# Nanobody variants against a Pseudomonas CdiI immunity protein

The target was a CdiI immunity protein domain-containing protein from Pseudomonas.

Target sequence: MLPTPADIDALIGFLPQLYPNGVPIEAYTFKEPHPWPIYAKVVDDFYEQARKDCWLDIDYRPTADRLVSEPGAIEQASLAQLQSLVTYYVRGERFCDGHWGTMIAKGYVQRLLTRLAQLREAM

Starting nanobody: EVQLVESGGGLVQPGGSLTLSCAASGFSISIFTMAWYRQAPGKKRELVAFIFASGVKNYMDSVKGRFTISRDNAKNSVYLQMNSLRAEDTAVYYCAARRLGAKDLSWGQGTLVTVSS

Folding the sequences together gives this model.
């Protein structure tokens, strides 16, 4: 099931919060003795929004792998393809500590939300 | 059986360098966060550095710029390059592994590093 305009609005609203003035926030800190990230509240809030069923694509991997590896692919992505990338973001933390932070710092989340905003504007 | 075996400890002069190694067996480190801890006599064990499965490296302030953590998933090993060593770095160094979501760490037996004139 594809996300509604309201679902899209809820997600793209995080763009200025995660990228104030276009610069990624520091997504996490550490607290001894734990060798894992403690994410900023906004990152946790973004996760809570992004993990809703409207963003779930259980077959996300082939599409998401292409989007993150192929230059320019995110900027041309359809809504369904962005749904795959959102799932990739959400689920990747299960397999690698710090995945959310890496996706934010490398600008993949910025490109995802920017593309999503473009698609929303055309609705 | 899950095992972590540290090696490379020894006696070194202040300003010197050492490379610690941690060989893992019984599991693949490829999906684990790997960490180095140290414990000086009479002190609490403290985190030194850790490296996510992605290769992203993290350091405590006391060692930043002097120590480098690395991993080689093909060799199932983790390393700590220690440069510009100080007397305060004298400790038993422990390798640890954390499976994502685990509350417990798997520990090695430790390797002693002594920094002394």
């Amino acid at each position: 099931m594809l996300p509604t305009p309201a679902d899209i609005d809820a997600l793209i609203g995080f763009l200025p919060q995660l990228y104030p003035n276009g610069v990624p926030i520091e997504a996490y800190t550490f607290k001894e003795p734990h060798p894992w990230p403690i994410y900023a509240k906004v990152v946790d809030d973004f996760y809570e929004q992004a993990r809703k069923d409207c963003w779930l694509d259980i077959d996300y991997r082939p599409t998401a792998d292409r989007l993150v590896s192929e230059p320019g692919a995110i900027e041309q992505a359809s809504l369904a393809q962005l749904q795959s990338l959102v799932t990739y973001y959400v689920r990747g933390e299960r397999f690698c500590d710090g995945h959310w932070g890496t996706m934010i710092a490398k600008g993949y989340v910025q490109r995802l939300l920017t593309r999503l905003a473009q698609l929303r504007e055309a609705m | 059986e899950v095992q972590l075996v540290e090696s490379g400890g020894g006696l070194v002069q202040p300003g010197g360098s050492l490379t610690l190694s941690c060989a893992a067996s019984g599991f693949s480190i490829s999906i684990f966060t790997m960490a180095w801890y140290r414990q000086a006599p009479g002190k609490k064990r403290e985190l030194v550095a850790f490296i996510f499965a992605s290769g992203v490296k993290n350091y405590m302030d006391s060692v930043k710029g002097r120590f480098t953590i690395s991993r080689d998933n093909a060799k199932n090993s983790v390393y700590l390059q220690m440069n510009s060593l100080r007397a305060e770095d004298t400790a038993v160094y422990y390798c640890a592994a954390r499976r994502l979501g685990a509350k417990d760490l798997s520990w090695g037996q430790g390797t002693l590093v002594t920094v002394s004139s």

Nothing was tested in an assay, so all structures and effects on binding are a model's predictions.

## CDR2 and its flanking strands

The first step made Ala53Leu in the nanobody's CDR2 (numbering is sequential along each chain), and predicted binding was far weaker. Ala53 had only brushed the target's Cys96, and the variant could not be placed reliably. The site may have had too little room for a branched leucine.

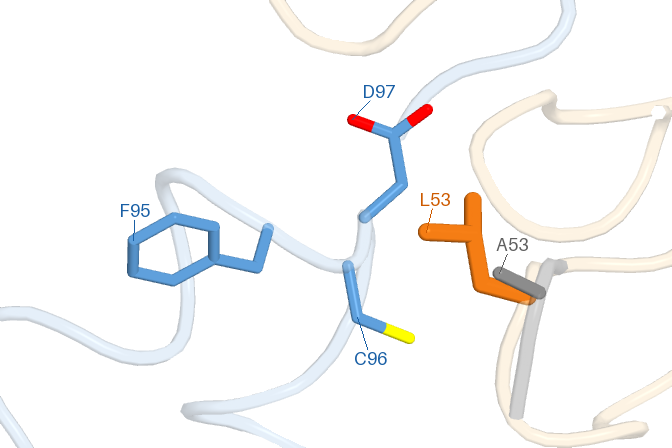
Ala53Leu laid onto the earlier pose near target Phe95, Cys96 and Asp97, with the old side chain gray, the new one orange and target residues blue. Each close-up shows one of several predicted models, with close polar atoms joined by dashes; the text counts only contacts that most of the models share.

Phe52Tyr, also in CDR2, came out far behind the starting design in the prediction. Phe52 had nestled against the target's Tyr28, Pro37, Asp97 and Gly98. The variant's position was uncertain, but tyrosine adds only a hydroxyl, which may have been crowded or buried without a partner.

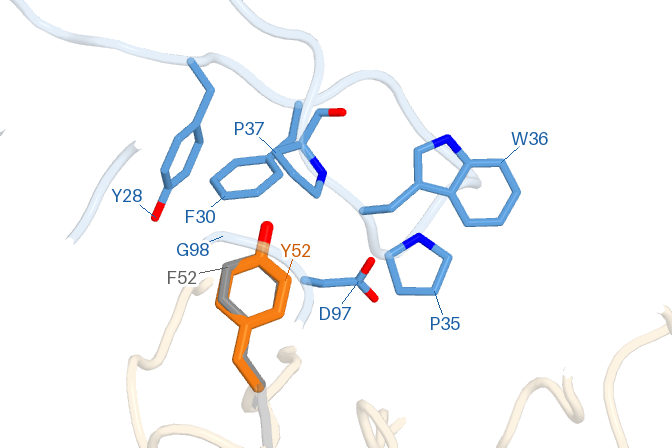
Phe52Tyr laid onto the earlier pose, with target residues including Tyr28, Pro37, Asp97 and Gly98.

Pairing Ala53Trp with Val56Leu in CDR2 gave much lower predicted affinity. Ala53 had grazed the target's Cys96, and Val56 its Tyr28 and Thr102, but enlarging both left no dependable complex. Crowding at position 53 would fit the earlier leucine result, although these two substitutions were not separated.

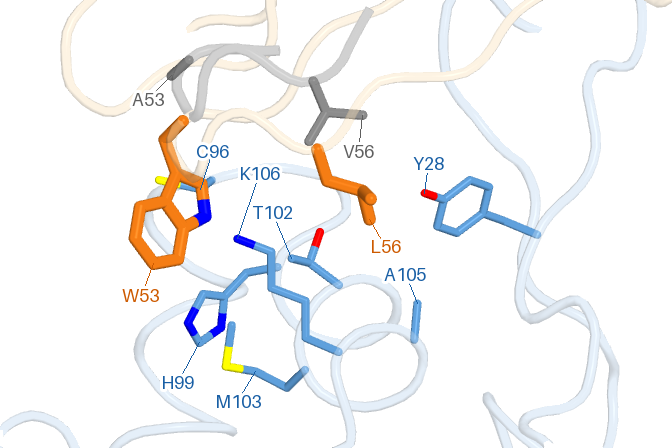
Ala53Trp and Val56Leu, with target residues including Tyr28, Cys96 and Thr102.

A variant with Phe50Met and Phe52Tyr was expected to be a far weaker binder. Phe50, in CDR2, had rested on the target's Phe30 and Pro35, and the new contacts could not be established. Since Phe52Tyr had been very costly alone, this step revealed little about the methionine.

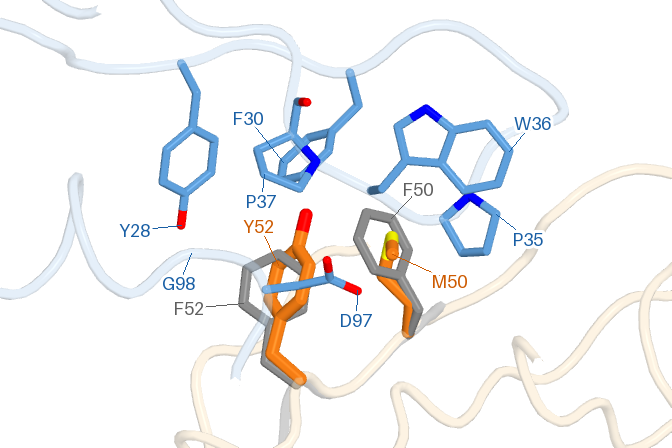
Phe50Met and Phe52Tyr laid onto the earlier pose, with target residues including Tyr28, Phe30, Pro35 and Pro37.

With Asn58Gln, at the end of CDR2, predicted binding was much weaker. Asn58 had made only glancing contact with the target's Tyr28 and Phe30, and the variant had no well-defined placement. Glutamine carries the same amide on a longer, more flexible arm, which perhaps fitted poorly beside those rings.

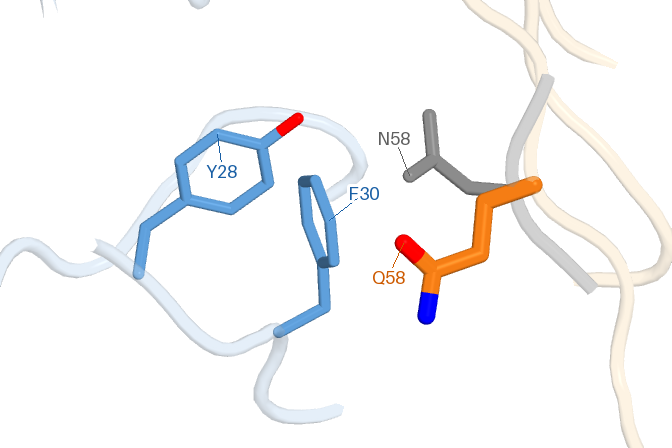
Asn58Gln beside target Tyr28 and Phe30.

## CDR3 and CDR1

Ala102Phe, in CDR3, left predicted affinity about the same. Both side chains only skimmed the target's Trp36, so the added ring apparently found no useful surface. The starting sequence remained the best design so far.

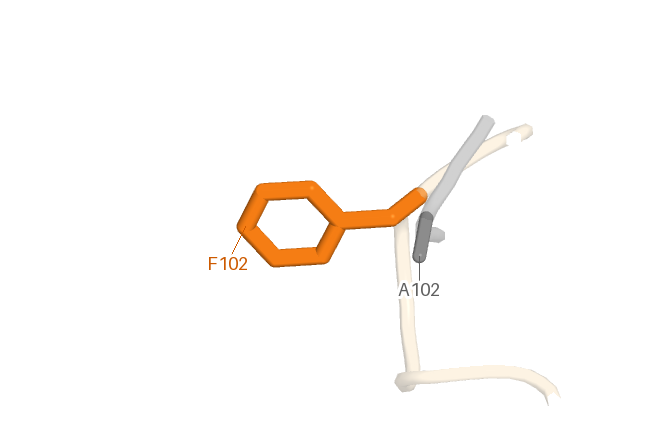
Ala102Phe, with no target residue near enough to be drawn.

The next step combined Thr33Leu in CDR1 with Phe52Ile in CDR2 and came out far behind in the prediction. Thr33 had lain against the target's Pro35 and hydrogen-bonded to its Asp97. No trustworthy arrangement emerged, and losing either the threonine hydroxyl or the flat ring at position 52 could have been responsible.

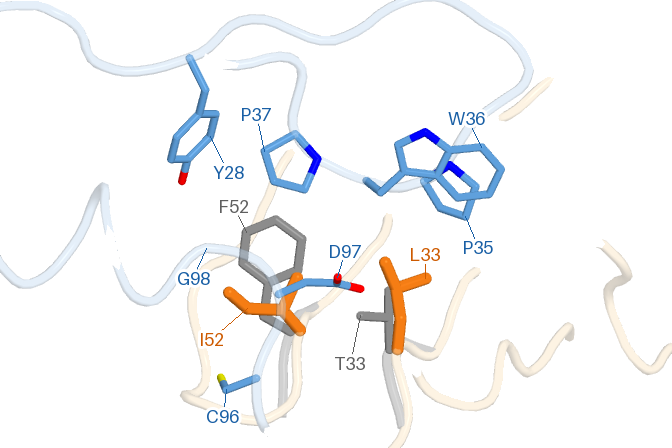
Thr33Leu and Phe52Ile laid onto the earlier pose, with target residues including Tyr28, Pro35, Pro37 and Asp97.

Thr33Val alone made predicted binding weaker. Valine has nearly the shape of threonine, with a methyl in place of the hydroxyl. Although the variant's contacts were unresolved, the comparison suggested that the hydrogen bond to the target's Asp97 mattered.

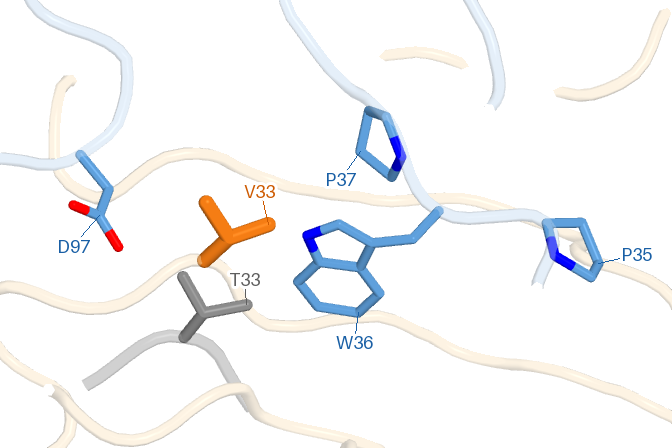
Thr33Val near target Pro35, Trp36, Pro37 and Asp97.

Predicted affinity was far lower for Ile31Thr with Thr33Ile, both in CDR1. Ile31 had lightly touched the target's Phe95, so the pair made a hydrophobic contact more polar while also removing the hydroxyl that bonded to target Asp97. The model settled on no convincing complex, and the cost could not be divided between them.

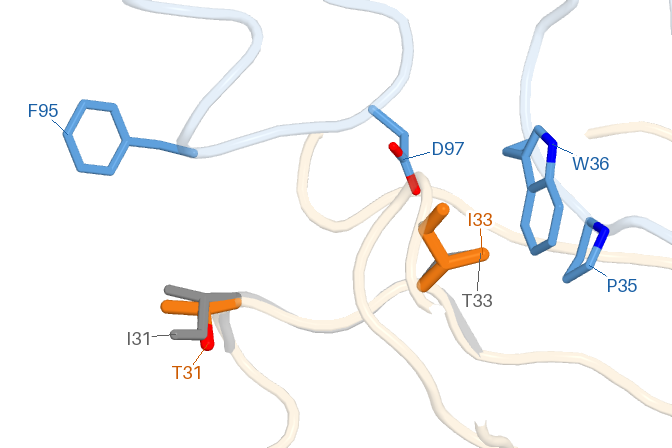
Ile31Thr and Thr33Ile laid onto the earlier pose near target Pro35, Trp36, Phe95 and Asp97.

In CDR3, Arg98Ile with Leu105Met was expected to give a weaker binder. Arg98 had leaned on the target's Trp36 and formed a salt bridge with its Asp97, while Leu105 had met its Pro35. Losing the charge pair was a plausible cause, but the variant's placement was unclear and the methionine may have contributed.

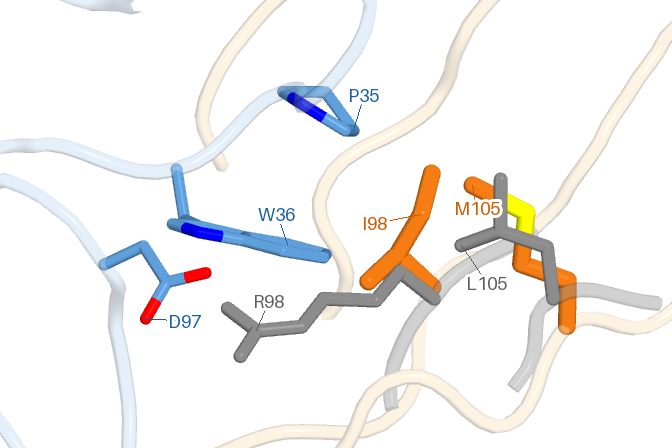
Arg98Ile and Leu105Met near target Pro35, Trp36 and Asp97.

## Around the target's Tyr28 and Phe95

Asn58His, again made on the starting design, came out far ahead in the prediction. Where asparagine had scarcely reached the target's Tyr28 and Phe30, histidine packed against both and hydrogen-bonded to Tyr28. The nanobody's framework Leu47 also gained contact with target Pro33. A flat, polar ring probably suited this aromatic patch better than either amide, offering packing and a hydrogen bond together. This became the best design so far.

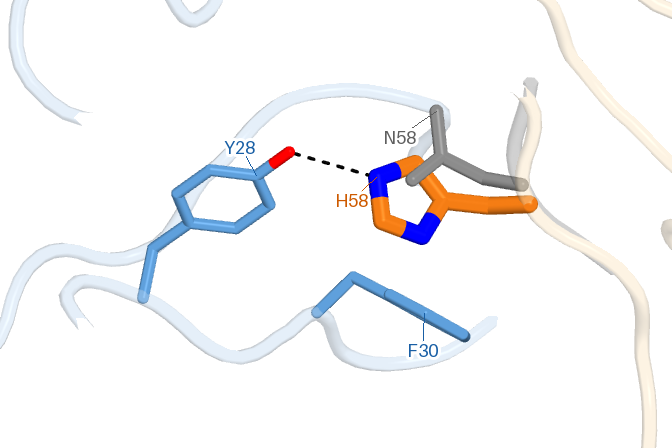
Asn58His beside target Tyr28 and Phe30.

Adding Lys57Thr in CDR2 and Leu100Pro in CDR3 made predicted binding stronger. Neither residue at position 57 kept up any contact with the target. Leu100 had by then rested on the target's helical Arg94 and Phe95, and proline kept both while reaching the adjoining Cys96 and Asp97. The nanobody's framework Tyr37 also picked up packing against target Pro33. Proline's rigid ring may have seated CDR3 more closely, but neither substitution was tried alone. Both were carried forward.

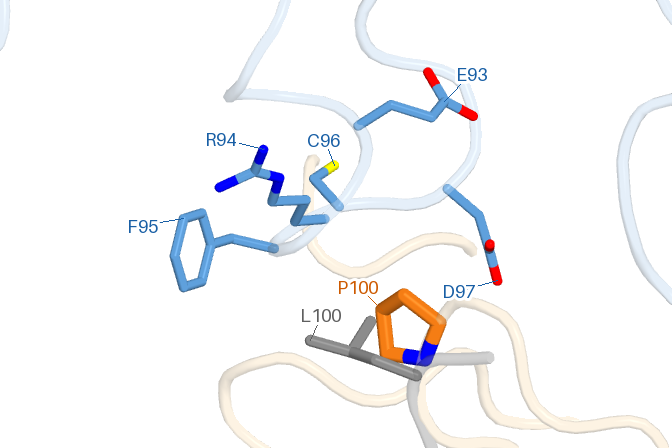
Leu100Pro with target Glu93, Arg94, Phe95, Cys96 and Asp97.

## Around the target's Pro35 and Cys96

Thr33Ile, now tried alone, had far lower predicted affinity than the best design so far. Isoleucine touched the target's Pro35, Trp36 and Asp97 but could not keep threonine's hydrogen bond, and the nanobody's Pro100 lost contact with target Cys96 and Asp97. Extra hydrocarbon beside a carboxylate seemed a poor exchange for a hydroxyl.

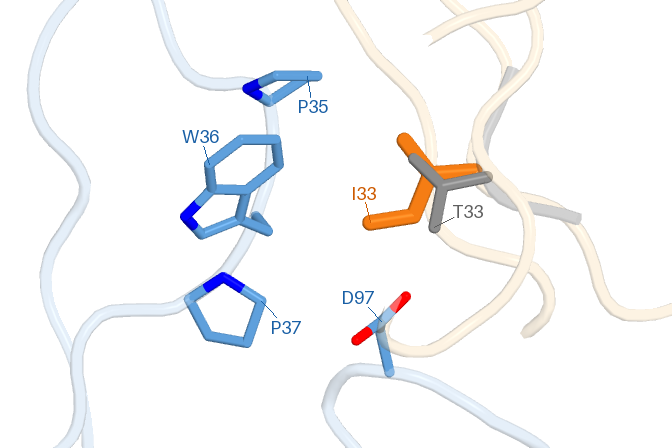
Thr33Ile near target Pro35, Trp36, Pro37 and Asp97.

The Thr33Ser variant was expected to be a much weaker binder. Serine kept the hydrogen bond to the target's Asp97, but its packing moved from Pro35 to Trp36 and Asp97. The nanobody's Tyr37 switched its hydrogen bond from the backbone of target Pro33 to that of Pro35, and both Tyr37 and Leu47 stopped packing against Pro33. New contacts of Leu47 with target Phe30 and Phe50 with target Pro37 apparently did not compensate. Taken together, the variants suggested that position 33 needed threonine's methyl as well as its hydroxyl.

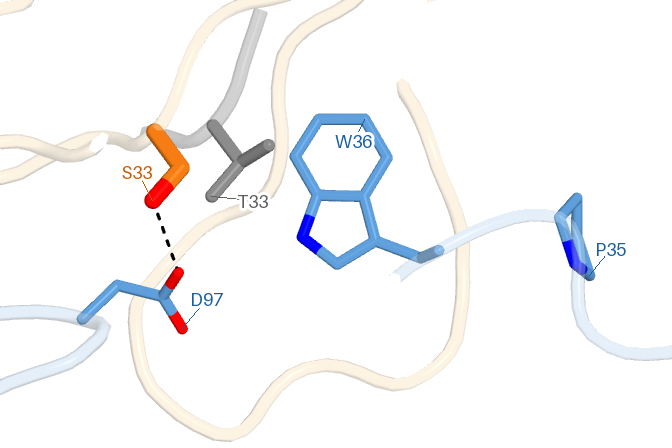
Thr33Ser near target Pro35, Trp36 and Asp97.

On its own, Phe50Met came out far behind in the prediction. Methionine still met the target's Phe30 and Pro35, so the local contacts did not explain the result. In the nanobody's framework, however, Leu47 parted from target Pro33 and Met60 from target Glu32. The rigid phenyl ring may have supported this target loop better than a flexible chain could.

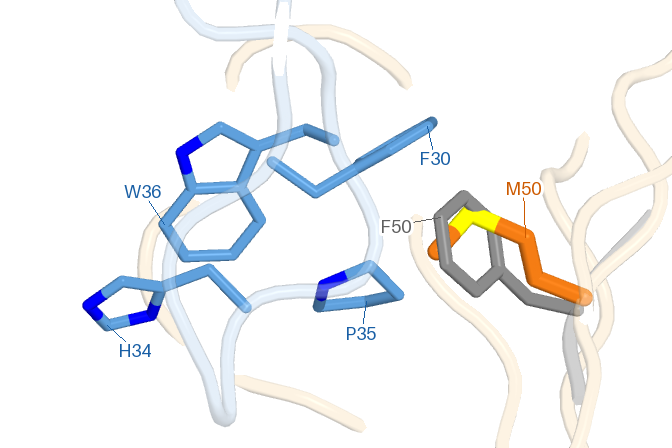
Phe50Met near target Phe30, His34, Pro35 and Trp36.

With Ser54Asn in CDR2, predicted affinity was higher. Serine had only brushed the target's Cys96, whereas asparagine packed against it and hydrogen-bonded to the target's helical Thr102. The longer polar side chain probably spanned a gap that serine could not, and it was kept.

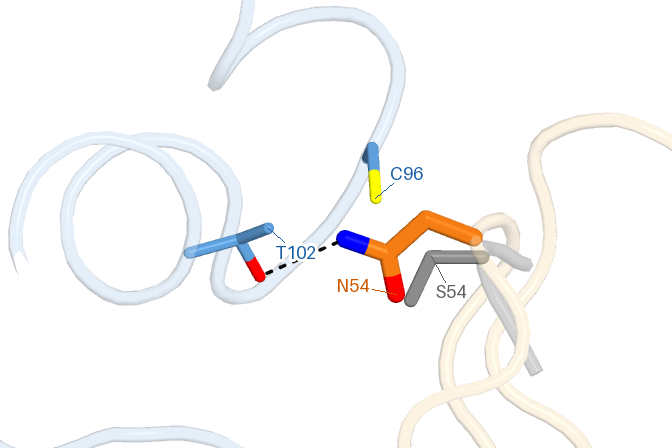
Ser54Asn beside target Cys96 and Thr102.

## The whole interface

The best design overall carried Ser54Asn, Lys57Thr, Asn58His and Leu100Pro, and its predicted binding was far stronger than that of the starting design.

Final nanobody: EVQLVESGGGLVQPGGSLTLSCAASGFSISIFTMAWYRQAPGKKRELVAFIFANGVTHYMDSVKGRFTISRDNAKNSVYLQMNSLRAEDTAVYYCAARRPGAKDLSWGQGTLVTVSS

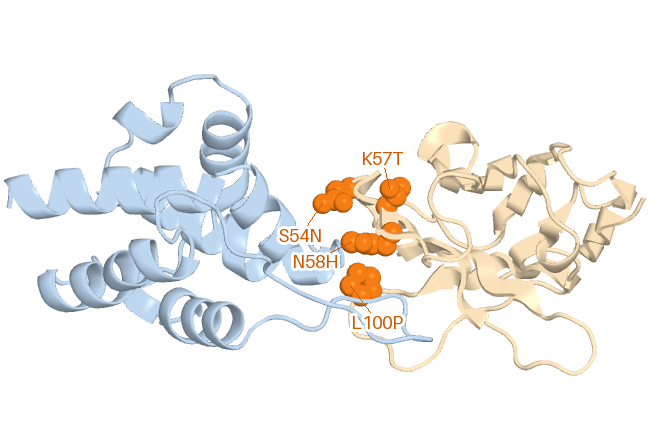
The final complex, with the target pale blue, the nanobody pale orange and side chains that differ from the start as orange spheres.

The predictions favored rings against the target's aromatic, proline-rich loop from Tyr28 to Pro37: phenylalanine at nanobody positions 50 and 52, and histidine at 58, where a hydrogen bond was also available. The nanobody's Tyr37, Leu47, Met60 and Leu105 lined the same loop, though none was varied alone.

Around the target's Asp97, the favored design paired the hydroxyl of Thr33 with the positive charge of Arg98. Nearby, it offered an amide at position 54 to target Thr102, and a compact proline at 100, tried only alongside Thr57, to the target's stretch from Arg94 to Asp97.

The predictions argued against bulk at nanobody position 53, tyrosine at 52, methionine at 50, glutamine at 58 and every replacement tried for Thr33. Even conservative substitutions were costly at these sites, while the largest predicted gain came where a glancing contact became close packing with a hydrogen bond.